# Nanobody edits against a tail assembly chaperone

The target was a tail assembly chaperone, possibly a single domain of it. Its binding site combined hydrophobic and charged helical surfaces with neighbouring loops.

Target sequence: MADKPNVQLNLANLRKEVKKAEVLKMAVSGSKVITFPDIHAMESTKAEEIFAKLNQNSTNWTFIAKWLSAEDVQLLKAEKLSVIELEIVIKRALGYYEGVYGNAGEDTASAS

Starting nanobody (VHH) sequence: QVQLQESGGGLVQPGGSLRLSCAASGFQFSYFTMSWVRQAPGEGREWVSYIRADGDSTYYADSVKGRFTIARDNVKNTLYLLMDSLKSDDTAVYYCARRKSVFRGRSRNESLYVWGQGTQVTVSS

The predicted pose of the binder on its target:
Amino acid sequence: MADKPNVQLNLANLRKEVKKAEVLKMAVSGSKVITFPDIHAMESTKAEEIFAKLNQNSTNWTFIAKWLSAEDVQLLKAEKLSVIELEIVIKRALGYYEGVYGNAGEDTASAS
Amino acid sequence: QVQLQESGGGLVQPGGSLRLSCAASGFQFSYFTMSWVRQAPGEGREWVSYIRADGDSTYYADSVKGRFTIARDNVKNTLYLLMDSLKSDDTAVYYCARRKSVFRGRSRNESLYVWGQGTQVTVSS
């Protein structure tokens, strides 16, 4: 006789089904590397806090400070990016993960 | 908070043109992919086009490719759909939509999106 409870889901197995994106890394001055974490792979309550900054029209640095590690925020500040440069970096980093996960309306990936 | 308001729909003859607009507020518009989605009477919703934030990469459904153009103005926080060579099959309510999460996959689950009220486009002689 089975002594285990009758369950329909196993969290450990569900976690193995999750496909994770390759984490985005950006080269900066001095051969240093900044990591832009995959928000979809974060603990969900933290991810919700990060998304809230975009919904609140927070400043770019408020958003960055929630998203990146404190060390990487300092490395990025040290680059002294212009407003336009920082916006490009943010758009490209968000766009990287959007490209990995796709959007509604897309066909399955093809050679096109 | 997040608000999307479509406009520019109307009655047009086959072969005609319309420009739809979607005014967005309450979020950092320039960081989000924006979509146009239409619903004809008695049909499910069809994702017509989207424009990404990462460099304004665009996608079009085969049914509209070559006839519709999506555009955005990140200064005015406005999304556009320029529709040319309209056909009766294009008759639908057109919605602008934004994913609730910045990193949303290919799911078409409507509850994962923020929607406007829609604007009616009718193509009839």
């Amino acid at each position: 006789m089975a002594d285990k409870p009758n369950v329909q889901l196993n969290l450990a197995n569900l976690r193995k089904e999750v496909k994770k994106a390759e984490v985005l890394k950006m080269a900066v001055s001095g051969s240093k590397v900044i990591t832009f974490p995959d928000i979809h792979a974060m603990e969900s309550t933290k991810a919700e806090e990060i998304f809230a900054k975009l919904n609140q029209n927070s400043t770019n640095w408020t958003f960055i400070a929630k998203w990146l590690s404190a060390e990487d925020v300092q490395l990025l500040k040290a680059e002294k990016l212009s407003v336009i440069e920082l916006e490009i970096v943010i758009k490209r980093a968000l766009g990287y993960y959007e490209g990995v996960y796709g959007n509604a309306g897309e066909d399955t990936a093809s050679a096109s | 908070q997040v608000q999307l308001q479509e406009s520019g729909g109307g009655l047009v003859q086959p072969g005609g043109s319309l420009r739809l607009s979607c005014a967005a507020s309450g979020f950092q518009f320039s960081y989000f992919t924006m979509s146009w989605v239409r619903q004809a009477p008695g049909e499910g919703r069809e994702w017509v086009s989207y424009i990404r934030a990462d460099g304004d990469s665009t996608y079009y459904a085969d049914s509209v490719k070559g006839r519709f153009t999506i555009a955005r103005d990140n200064v005015k926080n406005t999304l556009y759909l320029l529709m040319d060579s309209l056909k009766s099959d294009d008759t639908a309510v057109y919605y602008c939509a934004r994913r609730k999460s910045v990193f949303r996959g290919r799911s078409r689950n409507e509850s994962l999106y923020v929607w406007g009220q829609g604007t009616q486009v009718t193509v009839s002689s």

Residues are numbered sequentially along each chain, without an antibody numbering scheme. All structures and outcomes came from computational prediction, and none was measured. Each round edited the best design so far, called the template.

## Round 1

For Q28M + S30I + S101D + L112R, predicted affinity rose over the starting design, and the variant became the template. In CDR1, Met28 kept the backbone hydrogen bond to target Leu54 and traded glutamine's other hydrogen bonds for packing against target Ser58 and Asn60. Ile30 lay against target Glu87 and Lys91, where serine had made little contact.

In CDR3, Asp101 largely lost touch with target Phe51, and position 112 made no lasting contact before or after. The CDR1 packing may explain the gain, though no edit was isolated.

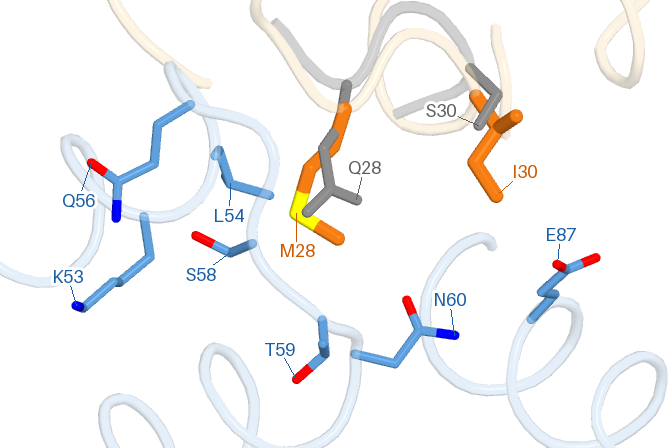
Q28M and S30I, with old side chains in gray and new ones in orange, near target residues in blue including Leu54, Ser58, Asn60 and Glu87. Only one of the repeated predictions is pictured each time, with dashes for its possible hydrogen bonds; the text counts only contacts that most of the models share.

## Round 2

Y31L + D54I + R98Y greatly reduced modelled binding. In the template, Tyr31 had hydrogen-bonded to target Asn60 and nestled against target Leu54, Ile90, Lys91 and Leu94. Binder Asp54 had touched target Gly95, and binder Arg98 had hydrogen-bonded to target Asn55. The variant could not be placed reliably, so disruption of these contacts was only a plausible cause.

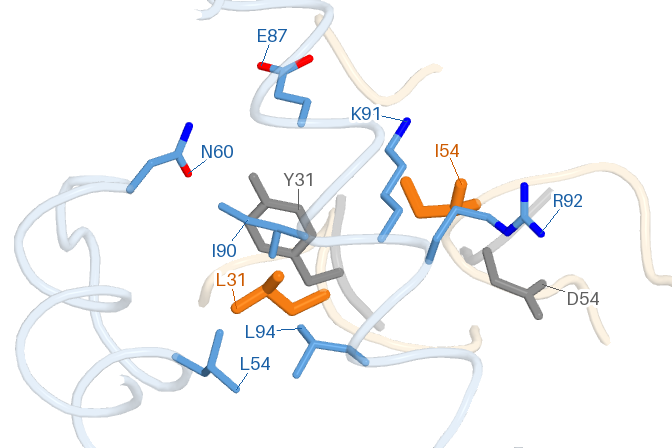
Y31L and D54I laid onto the template's pose, near target Asn60, Ile90, Arg92 and Leu94.

## Round 3

Predicted affinity for K100R + F103L + S111D went up, and all three edits were carried forward. In CDR3, Phe103 had rested on target Leu54 and Leu94, whereas Leu103 settled among target Ile39, His40, Phe51 and Leu94. The smaller, branched side chain may have suited this mostly hydrophobic patch better. Binder positions 100 and 111 had no stable contacts, although indirect effects remained possible.

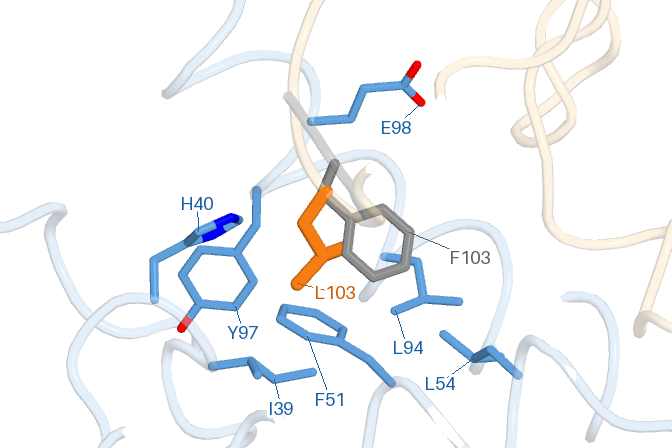
F103L among target Ile39, His40, Phe51, Leu54 and Leu94.

## Round 4

For R52H + V102I + R104Q, computed affinity fell relative to the template. In CDR2, His52 lost arginine's hydrogen bond to the backbone of target Gly95, perhaps for lack of reach. In CDR3, Ile102 still lay against target Phe51 and Leu54 but lost a backbone hydrogen bond to target His40, which Gln104 only grazed. The binder also shifted, blurring each edit's role.

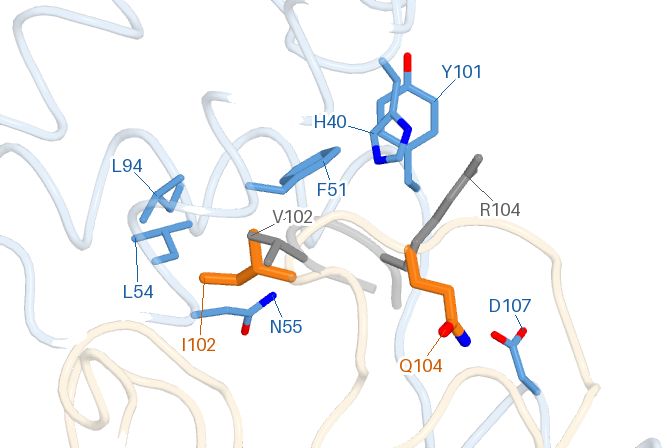
V102I and R104Q near target His40, Phe51, Leu54 and Tyr101.

## Round 5

Y31H + V102L + R104E sharply reduced predicted binding. No dependable binding arrangement emerged. Histidine probably offered less hydrophobic surface than Tyr31 to target Ile90 and Leu94, while the other edits altered two CDR3 residues that had engaged target His40.

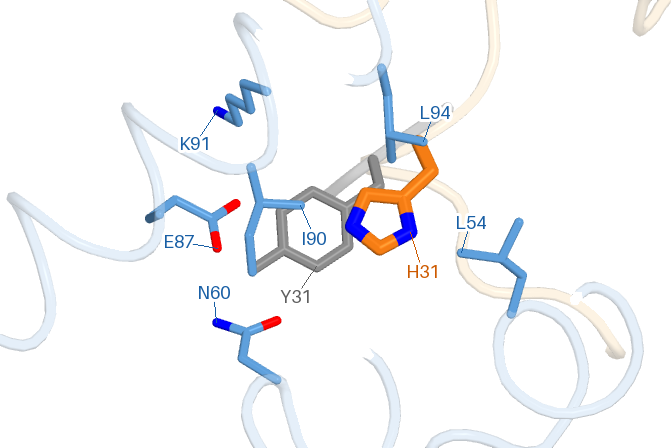
Y31H near target Asn60, Ile90, Lys91 and Leu94.

## Round 6

Predicted affinity for M28S + Y31F + R108G went down steeply. Phe31 retained most of tyrosine's packing but, lacking the hydroxyl, lost the hydrogen bond to target Asn60. Ser28 kept its backbone bond to target Leu54 but no longer lay against target Ser58, and Gly108 gave up only marginal contacts. The missing hydroxyl may have mattered, but the binder also moved on the target.

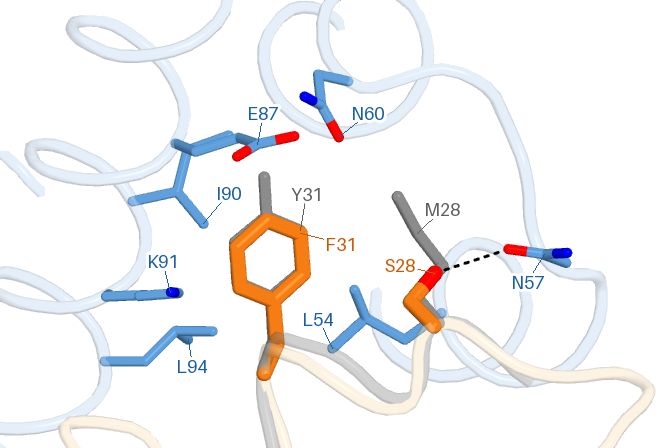
Y31F and M28S near target Leu54, Asn57, Asn60 and Ile90.

## Round 7

For D54Q + R99P + G105S, predicted affinity rose, making this the new template. In CDR3, Ser105 packed against and hydrogen-bonded to target Glu98, which glycine had hardly reached. In CDR2, Gln54 stayed against target Arg92 and Gly95. Binder Pro99, like the template's arginine, had no persistent contact.

Elsewhere, binder Arg52 gained a salt bridge to target Glu98, binder Asp101 a hydrogen bond to target His40, and binder Leu103 a backbone bond to target Gly102. This wider polar network plausibly outweighed the contacts lost, including binder Val102's bond to target His40.

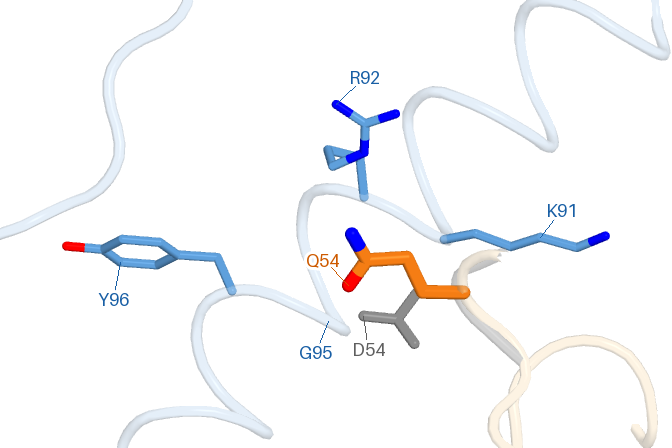
D54Q beside target Lys91, Arg92, Gly95 and Tyr96.

## Round 8

D101N + R108A + N109R reduced expected binding. In CDR3, neutral Asn101 stayed against target Phe51 but lost aspartate's hydrogen bond to target His40. Ala108 gave up packing against target Asp107 and Thr108, and Arg109 found no steady partner. Binder Leu103 also slipped off target Phe51 and Leu94, so the cost may have extended beyond the edited positions.

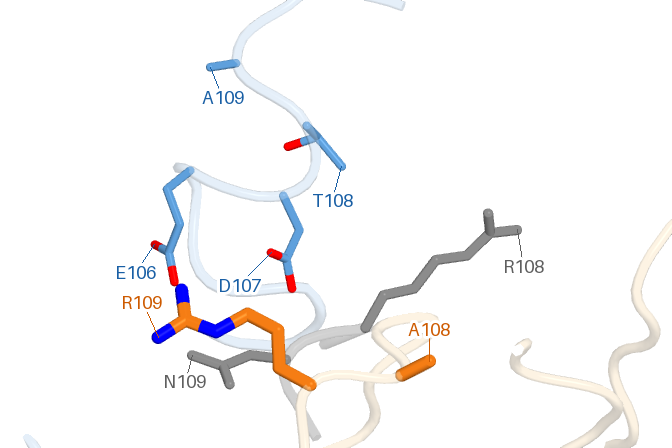
R108A and N109R near target Glu106, Asp107, Thr108 and Ala109.

## Round 9

Computed affinity for R100K + L103F + R112Y dropped far below the template's. The complex was too uncertain to assign contacts. Of the replaced residues, only Leu103 had been closely engaged, which made the bulkier phenylalanine a reasonable but unproven suspect.

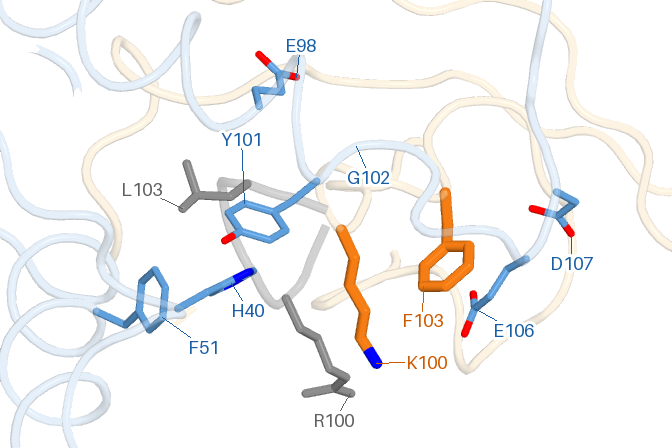
L103F and R100K laid onto the template's pose, near target His40, Phe51, Glu98 and Tyr101.

## Round 10

For G26T + R52L + L103A + S105G, predicted affinity fell sharply. The variant had no reliable placement. The edits removed the Arg52 and Ser105 side chains, both partners of target Glu98, and most of the Leu103 side chain from the hydrophobic patch. Any of these losses could have contributed, while binder Gly26 had been peripheral.

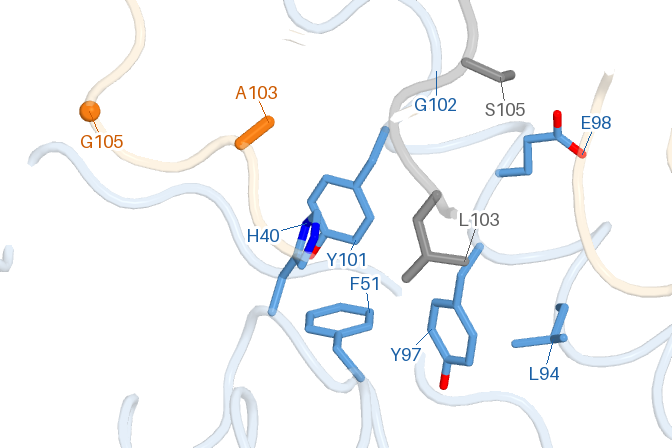
L103A and S105G laid onto the template's pose, near target Phe51, Leu94, Tyr97 and Glu98.

## Round 11

M28D + Y31T + Y50M greatly weakened modelled binding. No trustworthy complex was obtained. Charged aspartate and small threonine probably could not reproduce the packing of Met28 and Tyr31 around target Asn60. Tyr50 in CDR2 had only brushed target Ala109.

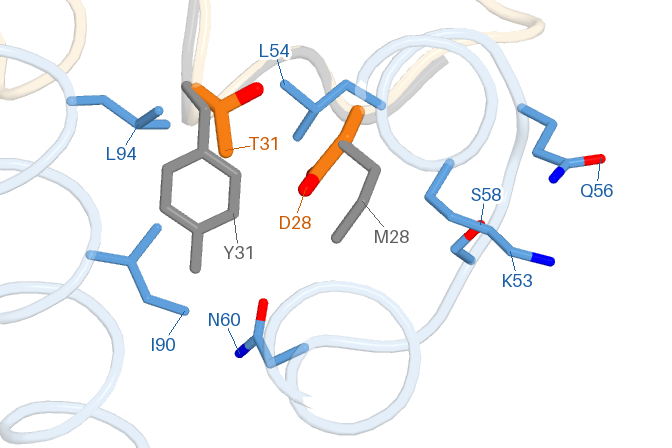
Y31T and M28D laid onto the template's pose, near target Leu54, Ser58, Asn60 and Ile90.

## Round 12

Predicted affinity for F27H + Y59L + L103F went down. Phe103 kept leucine's contacts and added target Ile39 and Tyr101, while Leu59 stayed against target Ala111. In CDR1, however, His27 lost phenylalanine's packing against target Asn55, and Met28 lost its backbone bond to target Leu54. The broader CDR3 contact apparently did not make up for a loosened CDR1.

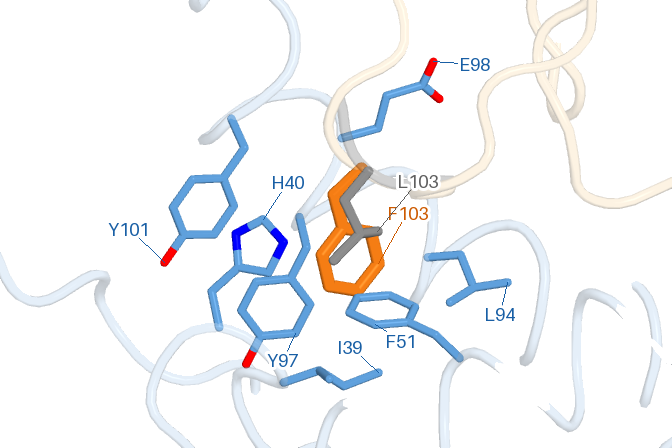
L103F among target Ile39, His40, Phe51, Tyr97 and Tyr101.

## Round 13

For G26H + T33H + R106K, expected affinity fell. In CDR1, His26 remained peripheral and His33 lost threonine's hydrogen bond to target Glu98. In CDR3, Lys106 gained a salt bridge to target Asp107 but lost arginine's bonds to the backbone of target Glu98 and Gly102. Binder Arg52 also lost its bonds to target Gly95 and Glu98, suggesting that the new salt bridge could not replace this network.

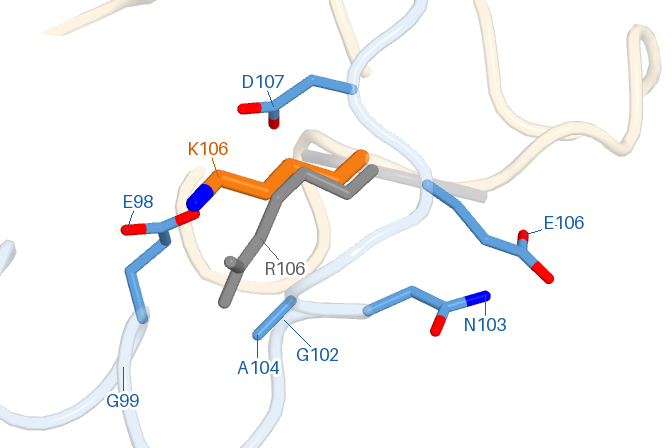
R106K near target Glu98, Gly102, Asn103 and Asp107.

## Round 14

M28Q + I30S + L103F + R112L, all reversions to starting residues, strongly reduced predicted binding. Gln28 lost packing against target Thr59 and Asn60, and Ser30 exchanged packing against target Glu87 for a hydrogen bond. Phe103 lacked leucine's backbone bond to target Gly102, and position 112 still had no lasting contact. The result was consistent with a preference for nonpolar packing in CDR1, without isolating it.

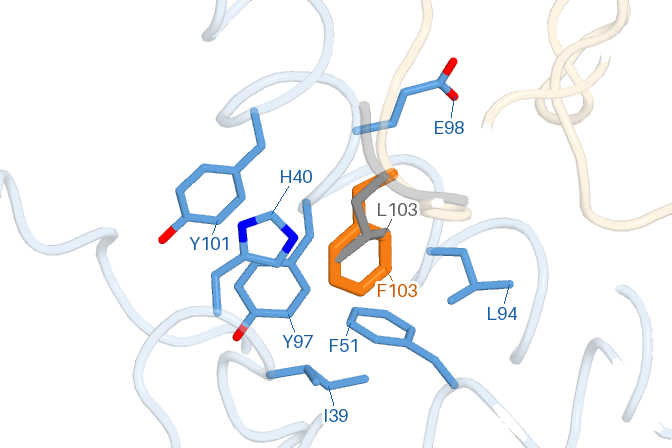
L103F near target Ile39, His40, Phe51, Leu94 and Tyr97.

## Round 15

Modelled affinity for Y31I + Y59Q + V102L went down by a wide margin. The variant's position on the target was uncertain. Isoleucine lacked both the ring and the hydroxyl of Tyr31, and leucine may have fitted less well than Val102 against target Phe51 and Leu54. Binder Tyr59 had rested on target Ala111.

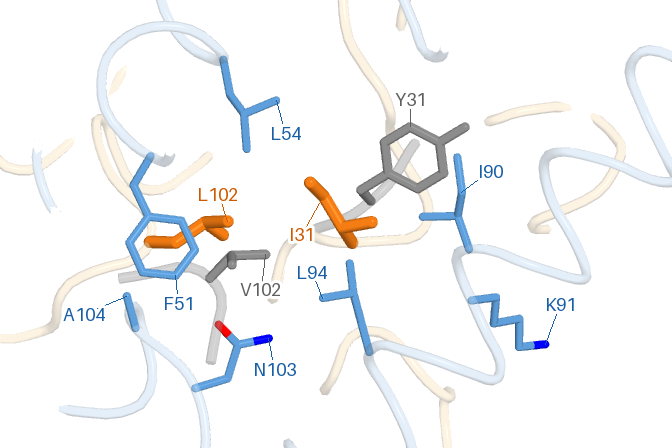
Y31I and V102L near target Phe51, Leu54, Ile90 and Leu94.

## Round 16

For A53K + Y59L + R106L, predicted affinity fell. In CDR2, Lys53 formed a salt bridge to target Glu98 while Arg52 lost its own, possibly through competition for the carboxylate. Leu59 lost contact with target Ala111. Leu106 still lay against target Gly102 and Asn103, but without arginine's hydrogen bonds.

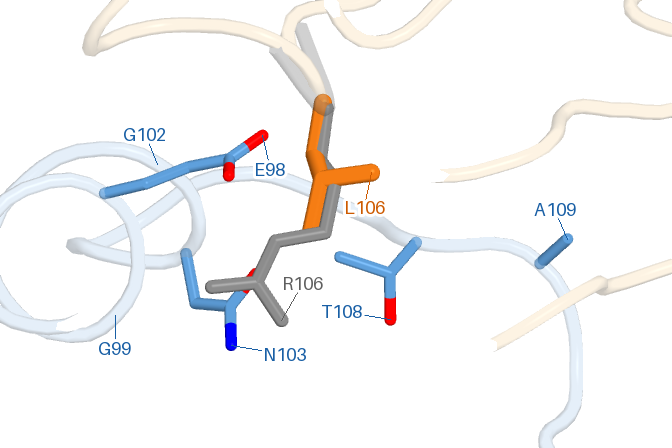
R106L near target Glu98, Gly99, Gly102 and Asn103.

## Round 17

I30Q + F32M + R108K reduced computed binding. Gln30 only skimmed target Glu87, where isoleucine had packed, while Met32 preserved the contact with target Leu54. Lys108 touched target Ala109 in place of target Asp107 and Thr108. Poorer packing at binder positions 30 and 108 was a possible cause.

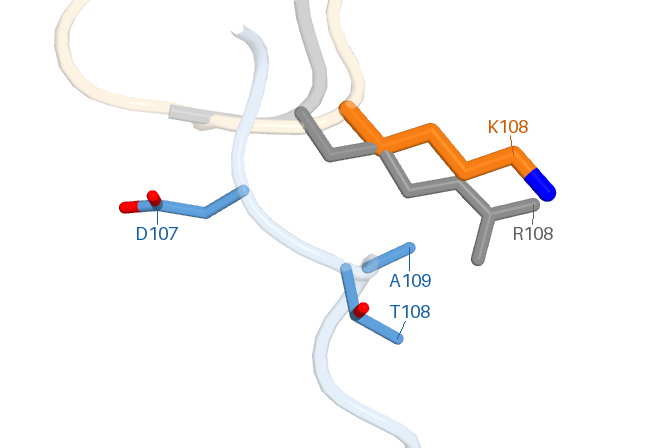
R108K beside target Asp107, Thr108 and Ala109.

## The best design

The round 7 template was the best overall, with a confidently modelled interface and far better predicted binding than the start. It carried Q28M + S30I + D54Q + R99P + K100R + S101D + F103L + G105S + S111D + L112R.

Final sequence: QVQLQESGGGLVQPGGSLRLSCAASGFMFIYFTMSWVRQAPGEGREWVSYIRAQGDSTYYADSVKGRFTIARDNVKNTLYLLMDSLKSDDTAVYYCARPRDVLRSRSRNEDRYVWGQGTQVTVSS

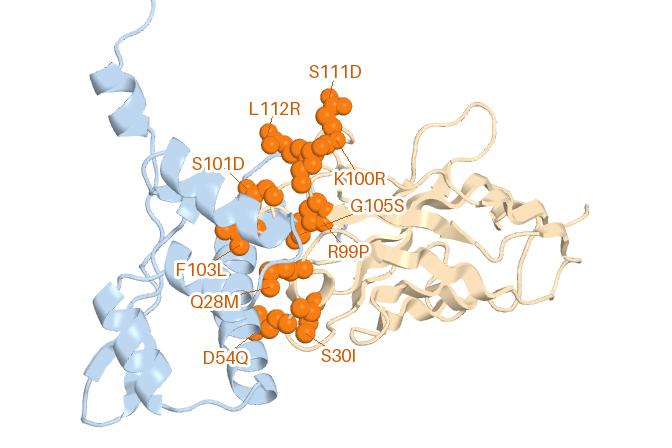
The whole final complex, with the target in pale blue, the binder in pale orange and side chains that differ from the start as orange spheres.

## What this target wants from a binder

Because edits always came in groups, preferences at single positions remained inferences. In CDR1, the predictions favored Tyr31, with its ring against target Ile90, Lys91 and Leu94 and a hydrogen bond to target Asn60. Every variant replacing it fared far worse. Around it, they favored nonpolar side chains: Phe27, Met28 and Ile30.

In CDR3, they favored compact aliphatic residues, Val102 and Leu103, on the hydrophobic patch around target Phe51, with binder Asp101 bonding to target His40. Target Glu98 was the polar hub, best served by hydrogen bonds from binder Thr33, Ser105 and Arg106 and a salt bridge from binder Arg52. The long side chain of binder Arg108 extended the interface to target Asp107 and Thr108.

The predictions disfavored variants with polar residues at binder positions 28 and 30, larger residues at 102, phenylalanine or alanine at 103, or replacements for Arg52 and Arg106. They also disfavored new salt bridges gained at the expense of the network around target Glu98.